# Designing a minibinder against a DUF494 domain-containing protein

The target is a bacterial DUF494 domain-containing protein, possibly just one domain of it. Its binding site is largely helical, with adjoining loops, and mixes aromatic, aliphatic and charged side chains.

Target sequence: MDDANDPHLAMRATVDLLDEVLDVAGLENDAGAQAALAMAFCDRLGDRLDADQRAAVDAARCYWSQQDRTGRHRWHAVYASRLVQQRHVLSPVDRLVWGSLVDNTGLTGYMGEYLVLEALDAGLGLDDVEAVLCGSVPGFAAARVQKPC

Starting binder, 86 residues: SERLKRYAEELYENAVEYFEETVEDPELLEDIKELLKEILDDIAGGRPLESRKRSERFLKIARKSPEALLYILVVADYVLEEYKAQ

Co-folded model of the target and the binder:
């Protein structure tokens, strides 16, 4: 049996590096920086988002750019209602969209692993995930070239 | 409030039902239920979430089911948001 199907082992170095880079950049507790990463993953998924998911990401974008806060609250509540009413409703894509709506300091230390795992489960390959990290996380590209610790 | 307590309890029960359907290892299932309960109790008590990636229960679950941890975090987020909104 080939262990190549264990995505958690293949991505652990990536998650550890992301956590380190976020800490060095002073972004470890920045919910907006981590929501921006979630939105970048959603942008990479493109047409795989349905209309509601796209609307939720657009509302998140407005929230984090400080244009309009009400859409984020509405969509966050919609996803909560789905959890309560329709058990097991959140797909991997929905959970990634949820990541763009999170503004909770108690969770920021967990978000690096969460976002990478959900992006993979939503259907991005590891190469796509790393491309997004290189483009969206200051210092990640440079750190990746260096020898892993 | 009583509405918030019912909301958190409904989310907890839904998560436990999901885990009971998907987790075969009874020790892992119990660890998942205990971690979720600890996190929800901390939120209800107004304590910072101090569970770290290094706690024994957290690490044990992370090794066996990182998907379970992610779902726990989703539940915690919604309960935490509701506590902060009241």

Every structure and binding outcome here comes from prediction, not measurement.

At the start, binder helix 4 supplies most of the interface, meeting target residues that include H76, L83, W98 and Y114, while helix 3 reaches target D19 and Y110. Each variant is built on the current lead, the best design so far, and compared with it. Mutations always refer to the binder.

## Variant 1: S51→I/S55→K/L70→H

Binder S51 and S55, in helix 3, have no stable target contacts, while L70, in helix 4, rests against target Y114 and E118. Predicted binding after these mutations is better than that of the starting design, and the variant becomes the current lead.

The binder shifts its position. I51 and K55 both pack against target Y110 and form backbone hydrogen bonds with it, and K55 makes salt bridges to target D16, D19 and E113. H70 lies against target R95, W98 and Y114. Better coverage of the aromatic rings may explain the gain, but no single mutation can be credited.

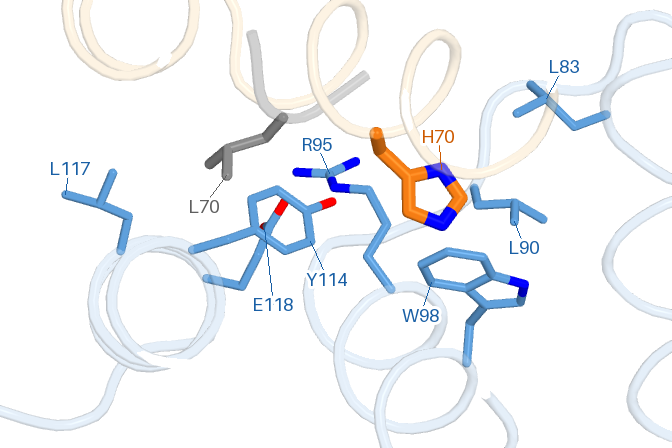
L70→H near target R95, W98, Y114 and E118, with the old side chain in gray, the new one in orange and target residues in blue. These views use one predicted model apiece and draw its polar contacts as dashes; a bond that most other predictions lack is treated as absent in the text.

## Variant 2: L73→Y

Binder L73, in helix 4, contacts target W98 and Y114. Following its mutation to tyrosine, predicted binding is essentially unaltered, and the current lead stands.

The larger ring keeps target W98 and reaches L107, Y110 and M111, but loses Y114. It may simply exchange one useful packing arrangement for another.

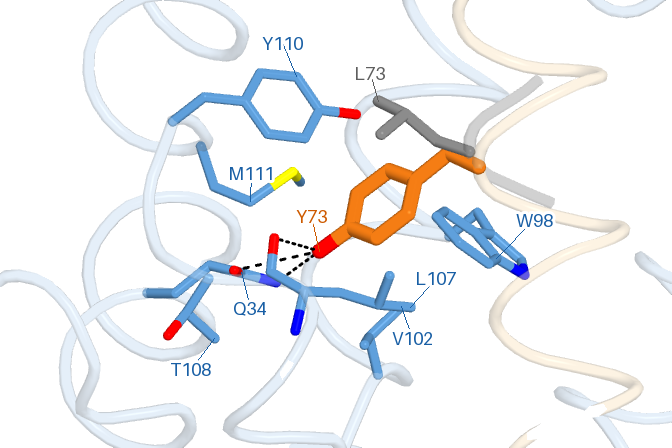
L73→Y with target W98, L107, Y110 and M111.

## Variant 3: K55→S/H70→L/L80→I

Binder K55 pairs with target D16, D19 and E113, H70 meets target R95, W98 and Y114, and L80, in helix 4, covers target N104 and L107. With these mutations introduced, computed affinity falls, so they are dropped.

S55 has no lasting contact, L70 keeps the histidine's neighbors, and I80 retains only target N104. Losing the histidine ring or the packing against target L107 could be responsible, but the effects are not separated.

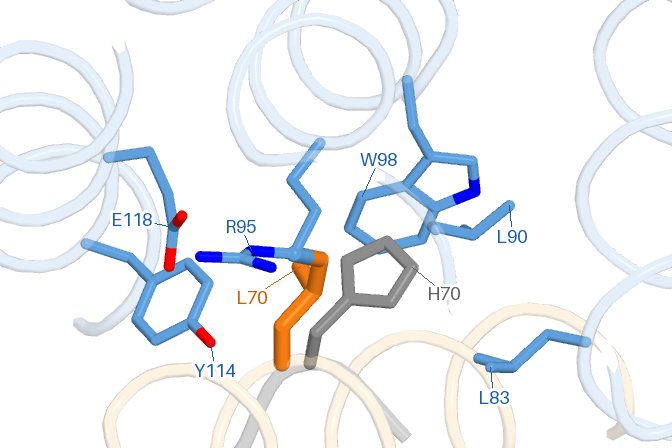
H70→L beside target R95, W98 and Y114.

## Variant 4: E67→I/V75→K

In binder helix 4, E67 only grazes target V89 and R95, and V75 just reaches target V84. The variant is predicted to bind about as strongly as the current lead and is not adopted.

I67 settles against target V89, K75 remains marginal, and binder H70 gains a hydrogen bond to target Y114. Both mutated positions seem peripheral enough to accept these side chains.

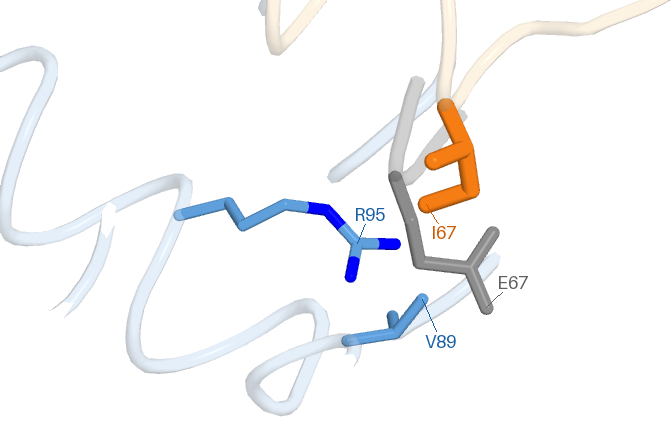
E67→I next to target V89 and R95.

## Variant 5: H70→V/E81→L/K84→Q

Along binder helix 4, H70 contacts target R95, W98 and Y114, E81 pairs with target R72 and touches H76, and K84 hydrogen-bonds to target N104 and the D103 backbone. In terms of predicted binding, these mutations make the binder inferior to the current lead.

V70 misses target W98, L81 trades its partners for target H73, and Q84 makes no steady contact. Shrinking position 70 and removing the salt bridge at 81 are both plausible costs.

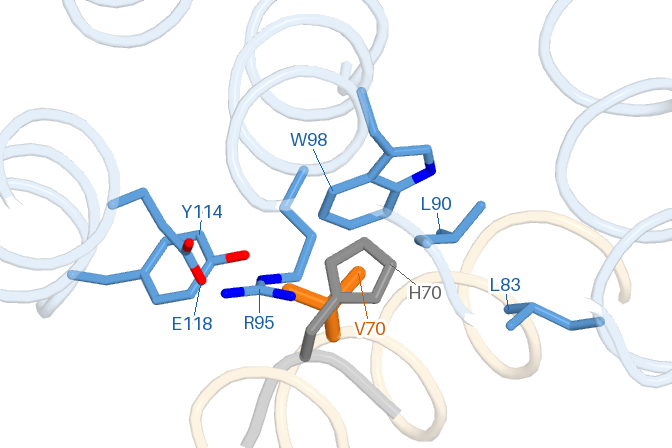
H70→V among target R95, W98 and Y114.

## Variant 6: K55→N

Binder K55 engages target Y110 and the acidic group of D16, D19 and E113. With asparagine in its place, binding is expected to be about the same, and the current lead keeps lysine.

N55 merely brushes target E113, while binder I39 and L49 pick up target Y110. Either this packing compensates, or the salt bridges contribute little, as is common when water competes for exposed charges.

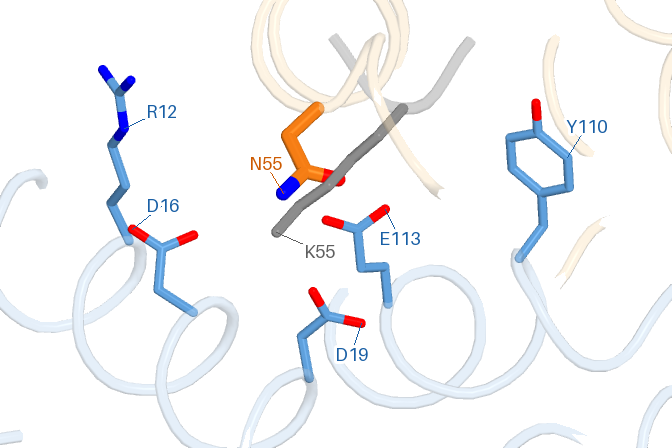
K55→N with target D16, D19, Y110 and E113.

## Variant 7: E56→R/H70→L

Binder E56, in helix 3, forms a salt bridge with target R12, and H70 sits against target R95, W98 and Y114. Modelled binding after the two mutations is worse than that of the current lead, and neither is kept.

R56 loses the salt bridge, as expected for a charge reversal, while L70 touches the same residues as histidine. Leucine at 70 also appears in variant 3, which suggests that a flat, polar ring suits this spot better, although the lost charge pair could also account for the result.

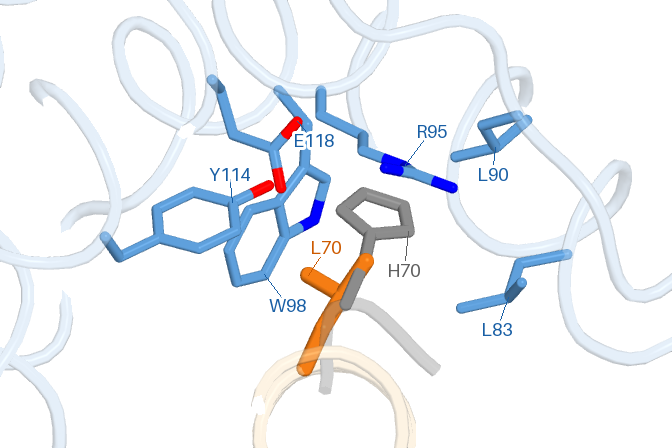
H70→L facing target R95, W98 and Y114.

## Variant 8: P66→R

Binder P66, early in helix 4, makes only glancing contact with target R95, Y114, E118 and D121. Following mutation to arginine, predicted binding is greatly enhanced, and this variant becomes the current lead.

R66 lies along target Y114, L117 and E118 and forms a salt bridge with D121. Because the mutation stands alone, the gain belongs to it. Arginine probably suits the site because its long stem covers surface that proline hardly reaches, while its positive tip meets a carboxylate.

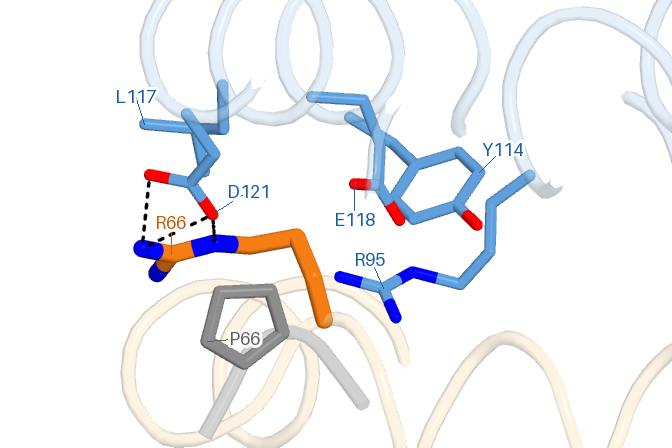
P66→R alongside target Y114, L117, E118 and D121.

## Variant 9: L49→D/R66→P/L80→A

Binder L49, in a loop, touches target G106, R66 spans target Y114, L117, E118 and D121, and L80 covers target N104 and L107. With these mutations introduced, predicted affinity falls, and the current lead is retained.

D49 loses contact, P66 keeps only target E118, and A80 scarcely reaches target N104. Given variant 8, removing arginine is the likeliest cause, though the lost leucine packing may contribute.

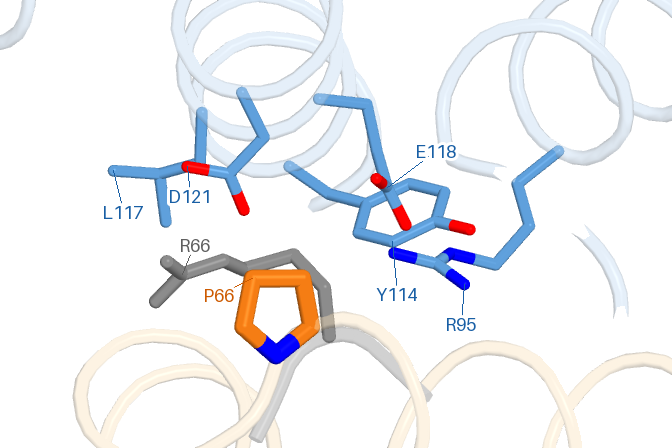
R66→P near target Y114, L117, E118 and D121.

## Variant 10: R54→Y

Binder R54, in helix 3, has no persistent partner on the target. The tyrosine variant is expected to bind about as strongly as the current lead and is not carried forward.

Y54 finds no partner either. An aromatic ring presumably adds little when it has no target surface to cover.

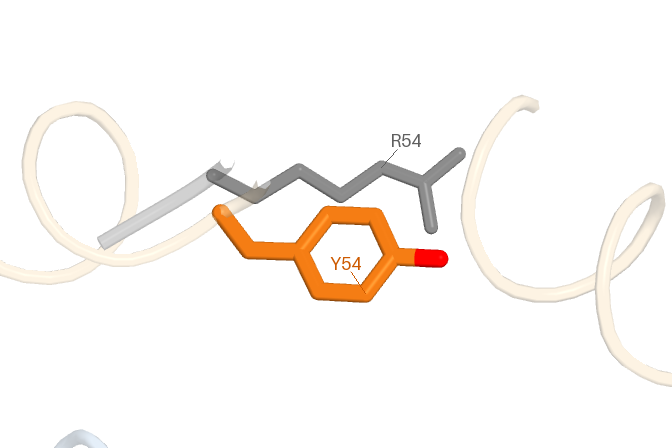
R54→Y, with no target residue near enough to be drawn.

## Variant 11: E67→D/L73→Y

Binder E67 lightly touches target R95, and L73 packs against target W98, Y110 and Y114. In terms of computed binding, this pair makes the binder far inferior to the current lead, and it is discarded.

D67 gains a salt bridge to target R95 and Y73 keeps the leucine's partners, so their own contacts do not explain the drop. Binder R66 does lose target Y114, hinting at a disturbance nearby. L73→Y was neutral in variant 2, so the cost may come from D67, the combination, or the newer background containing R66.

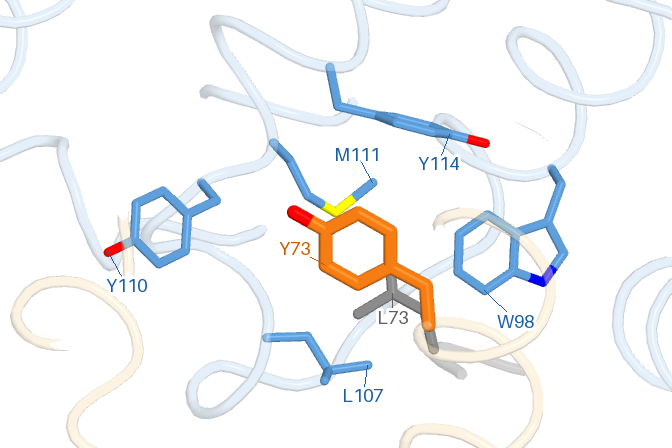
L73→Y against target W98, Y110 and Y114.

## Variant 12: L49→Q/F58→M/L59→F

Binder L49 contacts target G106, while in helix 3, F58 meets target Y110 and L59 meets target Y110 and E113. Making these mutations leaves modelled binding about where it was, and the current lead stands.

Q49 loses its contact, but M58 and F59 keep the same partners. The surface around target Y110 appears to accept different hydrophobic shapes, and the loop contact seems dispensable.

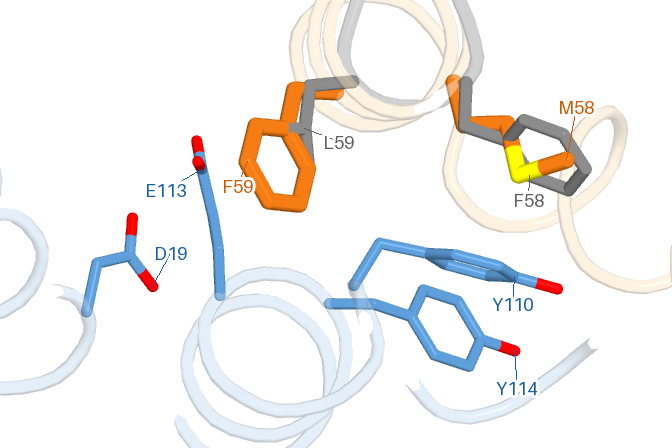
F58→M and L59→F with target Y110, E113 and Y114.

## Variant 13: R66→P/H70→F/A76→L

In binder helix 4, R66 engages target Y114, L117, E118 and D121, H70 contacts target R95 and W98, and A76 just reaches target L107. Predicted binding after these mutations is worse than that of the current lead.

F70 adds target L83, L90 and Y114, and L76 packs against target L107, but P66 retains only target E118. The extra hydrophobic contact apparently cannot make up for losing arginine. Whether F70 or L76 would help alone is unknown.

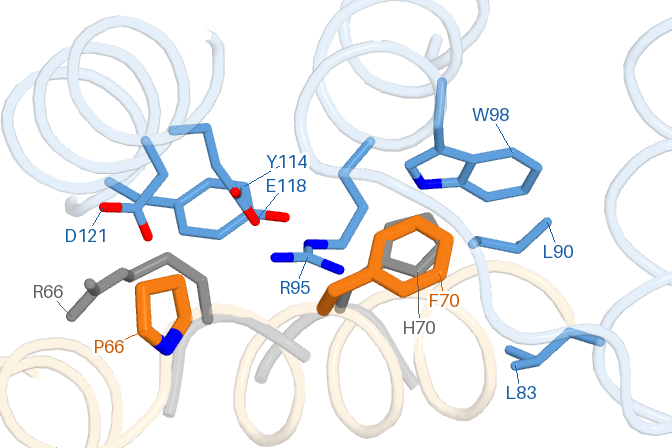
H70→F and R66→P amid target L83, R95, W98, Y114 and D121.

## Variant 14: L69→A/Y78→M

In binder helix 4, L69 rests on target Y114 and Y78 on target A80. Following these mutations, computed binding is enhanced, and both are carried into the current lead.

A69 still touches target Y114, which binder F58 now also reaches, and M78 covers target V84 as well as A80. Flexible methionine may fit this small nonpolar patch better, and alanine may leave room for F58. Either mutation, or both, could supply the gain.

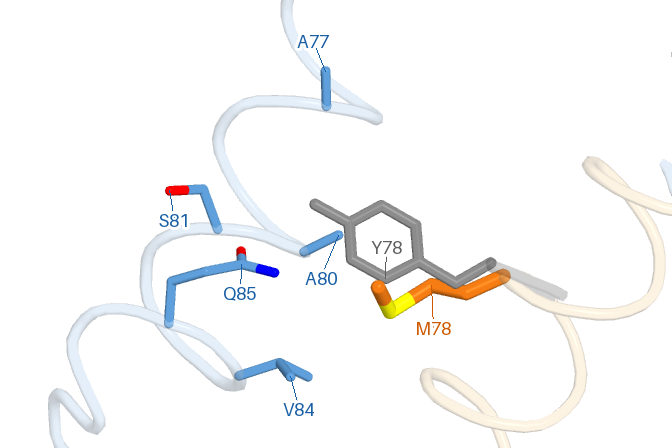
Y78→M beside target A80 and V84.

## Variant 15: K84→A

Binder K84, near the end of helix 4, hydrogen-bonds to target N104 and the D103 backbone. With alanine introduced, predicted affinity holds steady, and the current lead is unchanged.

Those bonds disappear, as does the one from binder E81 to target N104, so they probably contribute little. This points toward positions 70 and 81 as the source of the loss in variant 5.

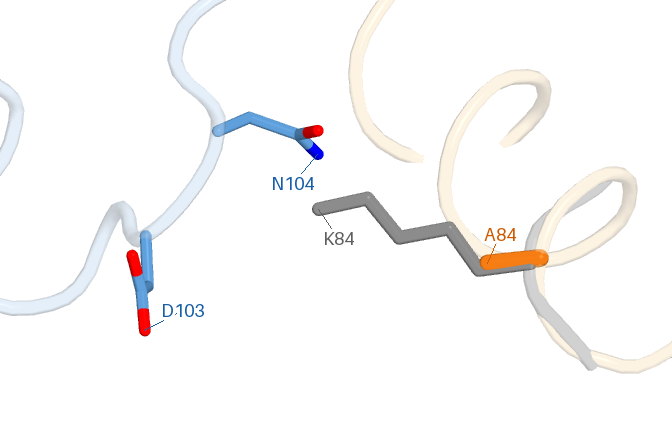
K84→A next to target D103 and N104.

## Variant 16: E38→D

Binder E38, in helix 2, makes no sustained contact with the target. The variant is predicted to bind about as strongly as the current lead, so glutamate stays.

D38 makes no contact either. Shortening a side chain outside the interface while keeping its charge presumably changes little.

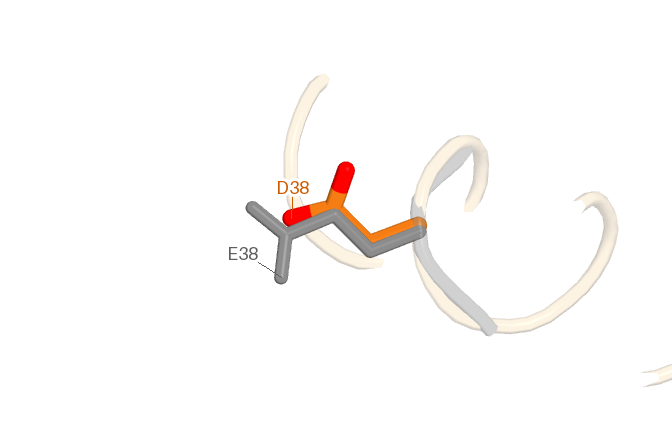
E38→D, with no target residue close enough to show.

## Variant 17: K55→A/L73→Y/D77→L

Binder K55 now pairs with target D19 and E28, and L73 contacts target W98, Y110 and Y114. Binder D77, in helix 4, hydrogen-bonds to target H76 and N104 and touches W98 and L107. In terms of predicted binding, the mutations make the binder inferior to the current lead.

A55 touches target Y110, and Y73 exchanges target Y110 and Y114 for L107 and M111. L77 packs against target H76, N104 and L107, but its side chain cannot hydrogen-bond, and binder E81 loses target R72. Since single mutations at 55 and 73 were tolerated earlier, disruption of the polar network around D77 is a reasonable suspect, though Y73 may also be costly in this background.

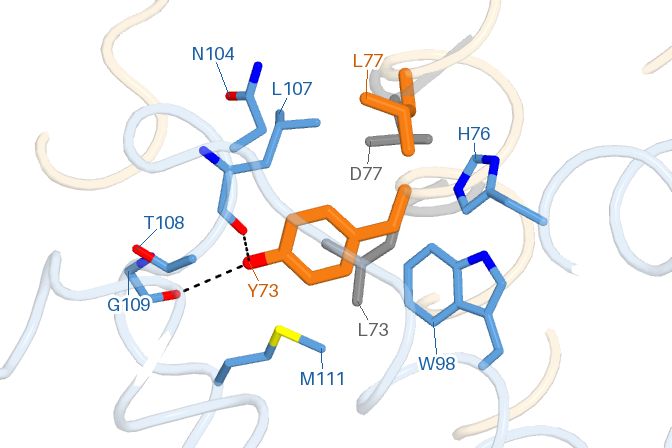
L73→Y and D77→L with target H76, W98, N104, L107 and M111.

## The final design

The best design is variant 14, which carries S51→I/S55→K/P66→R/L69→A/L70→H/Y78→M and is predicted to bind far better than the start.

Final sequence: SERLKRYAEELYENAVEYFEETVEDPELLEDIKELLKEILDDIAGGRPLEIRKRKERFLKIARKSREAAHYILVVADMVLEEYKAQ

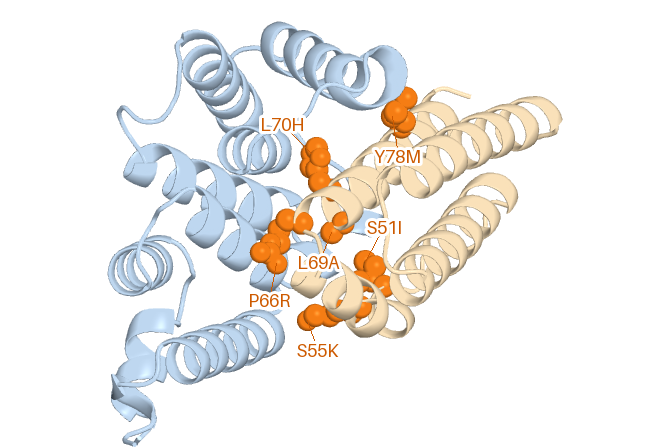
The final complex, with the target in pale blue, the binder in pale orange and the side chains that differ from the start as orange spheres.

## What this target wants from a binder

The predictions favor a helix that covers target W98 and Y114, with complementary charges toward each end. The clearest preference is for arginine at binder position 66, reaching across target Y114 and L117 to D121.

Combined mutations give less direct support for histidine at 70 against target R95 and W98, and for alanine at 69 together with methionine at 78, the latter over target A80 and V84. They also favor keeping binder D77 and E81 as polar partners for target H76, N104 and R72, and binder L80 against target L107. Around target Y110, the favored design places hydrophobic side chains at 51, 58 and 73, with some freedom of shape at 58.

The predictions argue against proline at 66 and against combining D67 with Y73. They also suggest caution with aliphatic replacements at 70, 77 or 81 and with charge reversal at 56. Binder positions 38, 54, 55 and 84 tolerate the single mutations tried, even though the last two lose polar contacts, so a salt bridge or hydrogen bond in a model need not add to predicted affinity.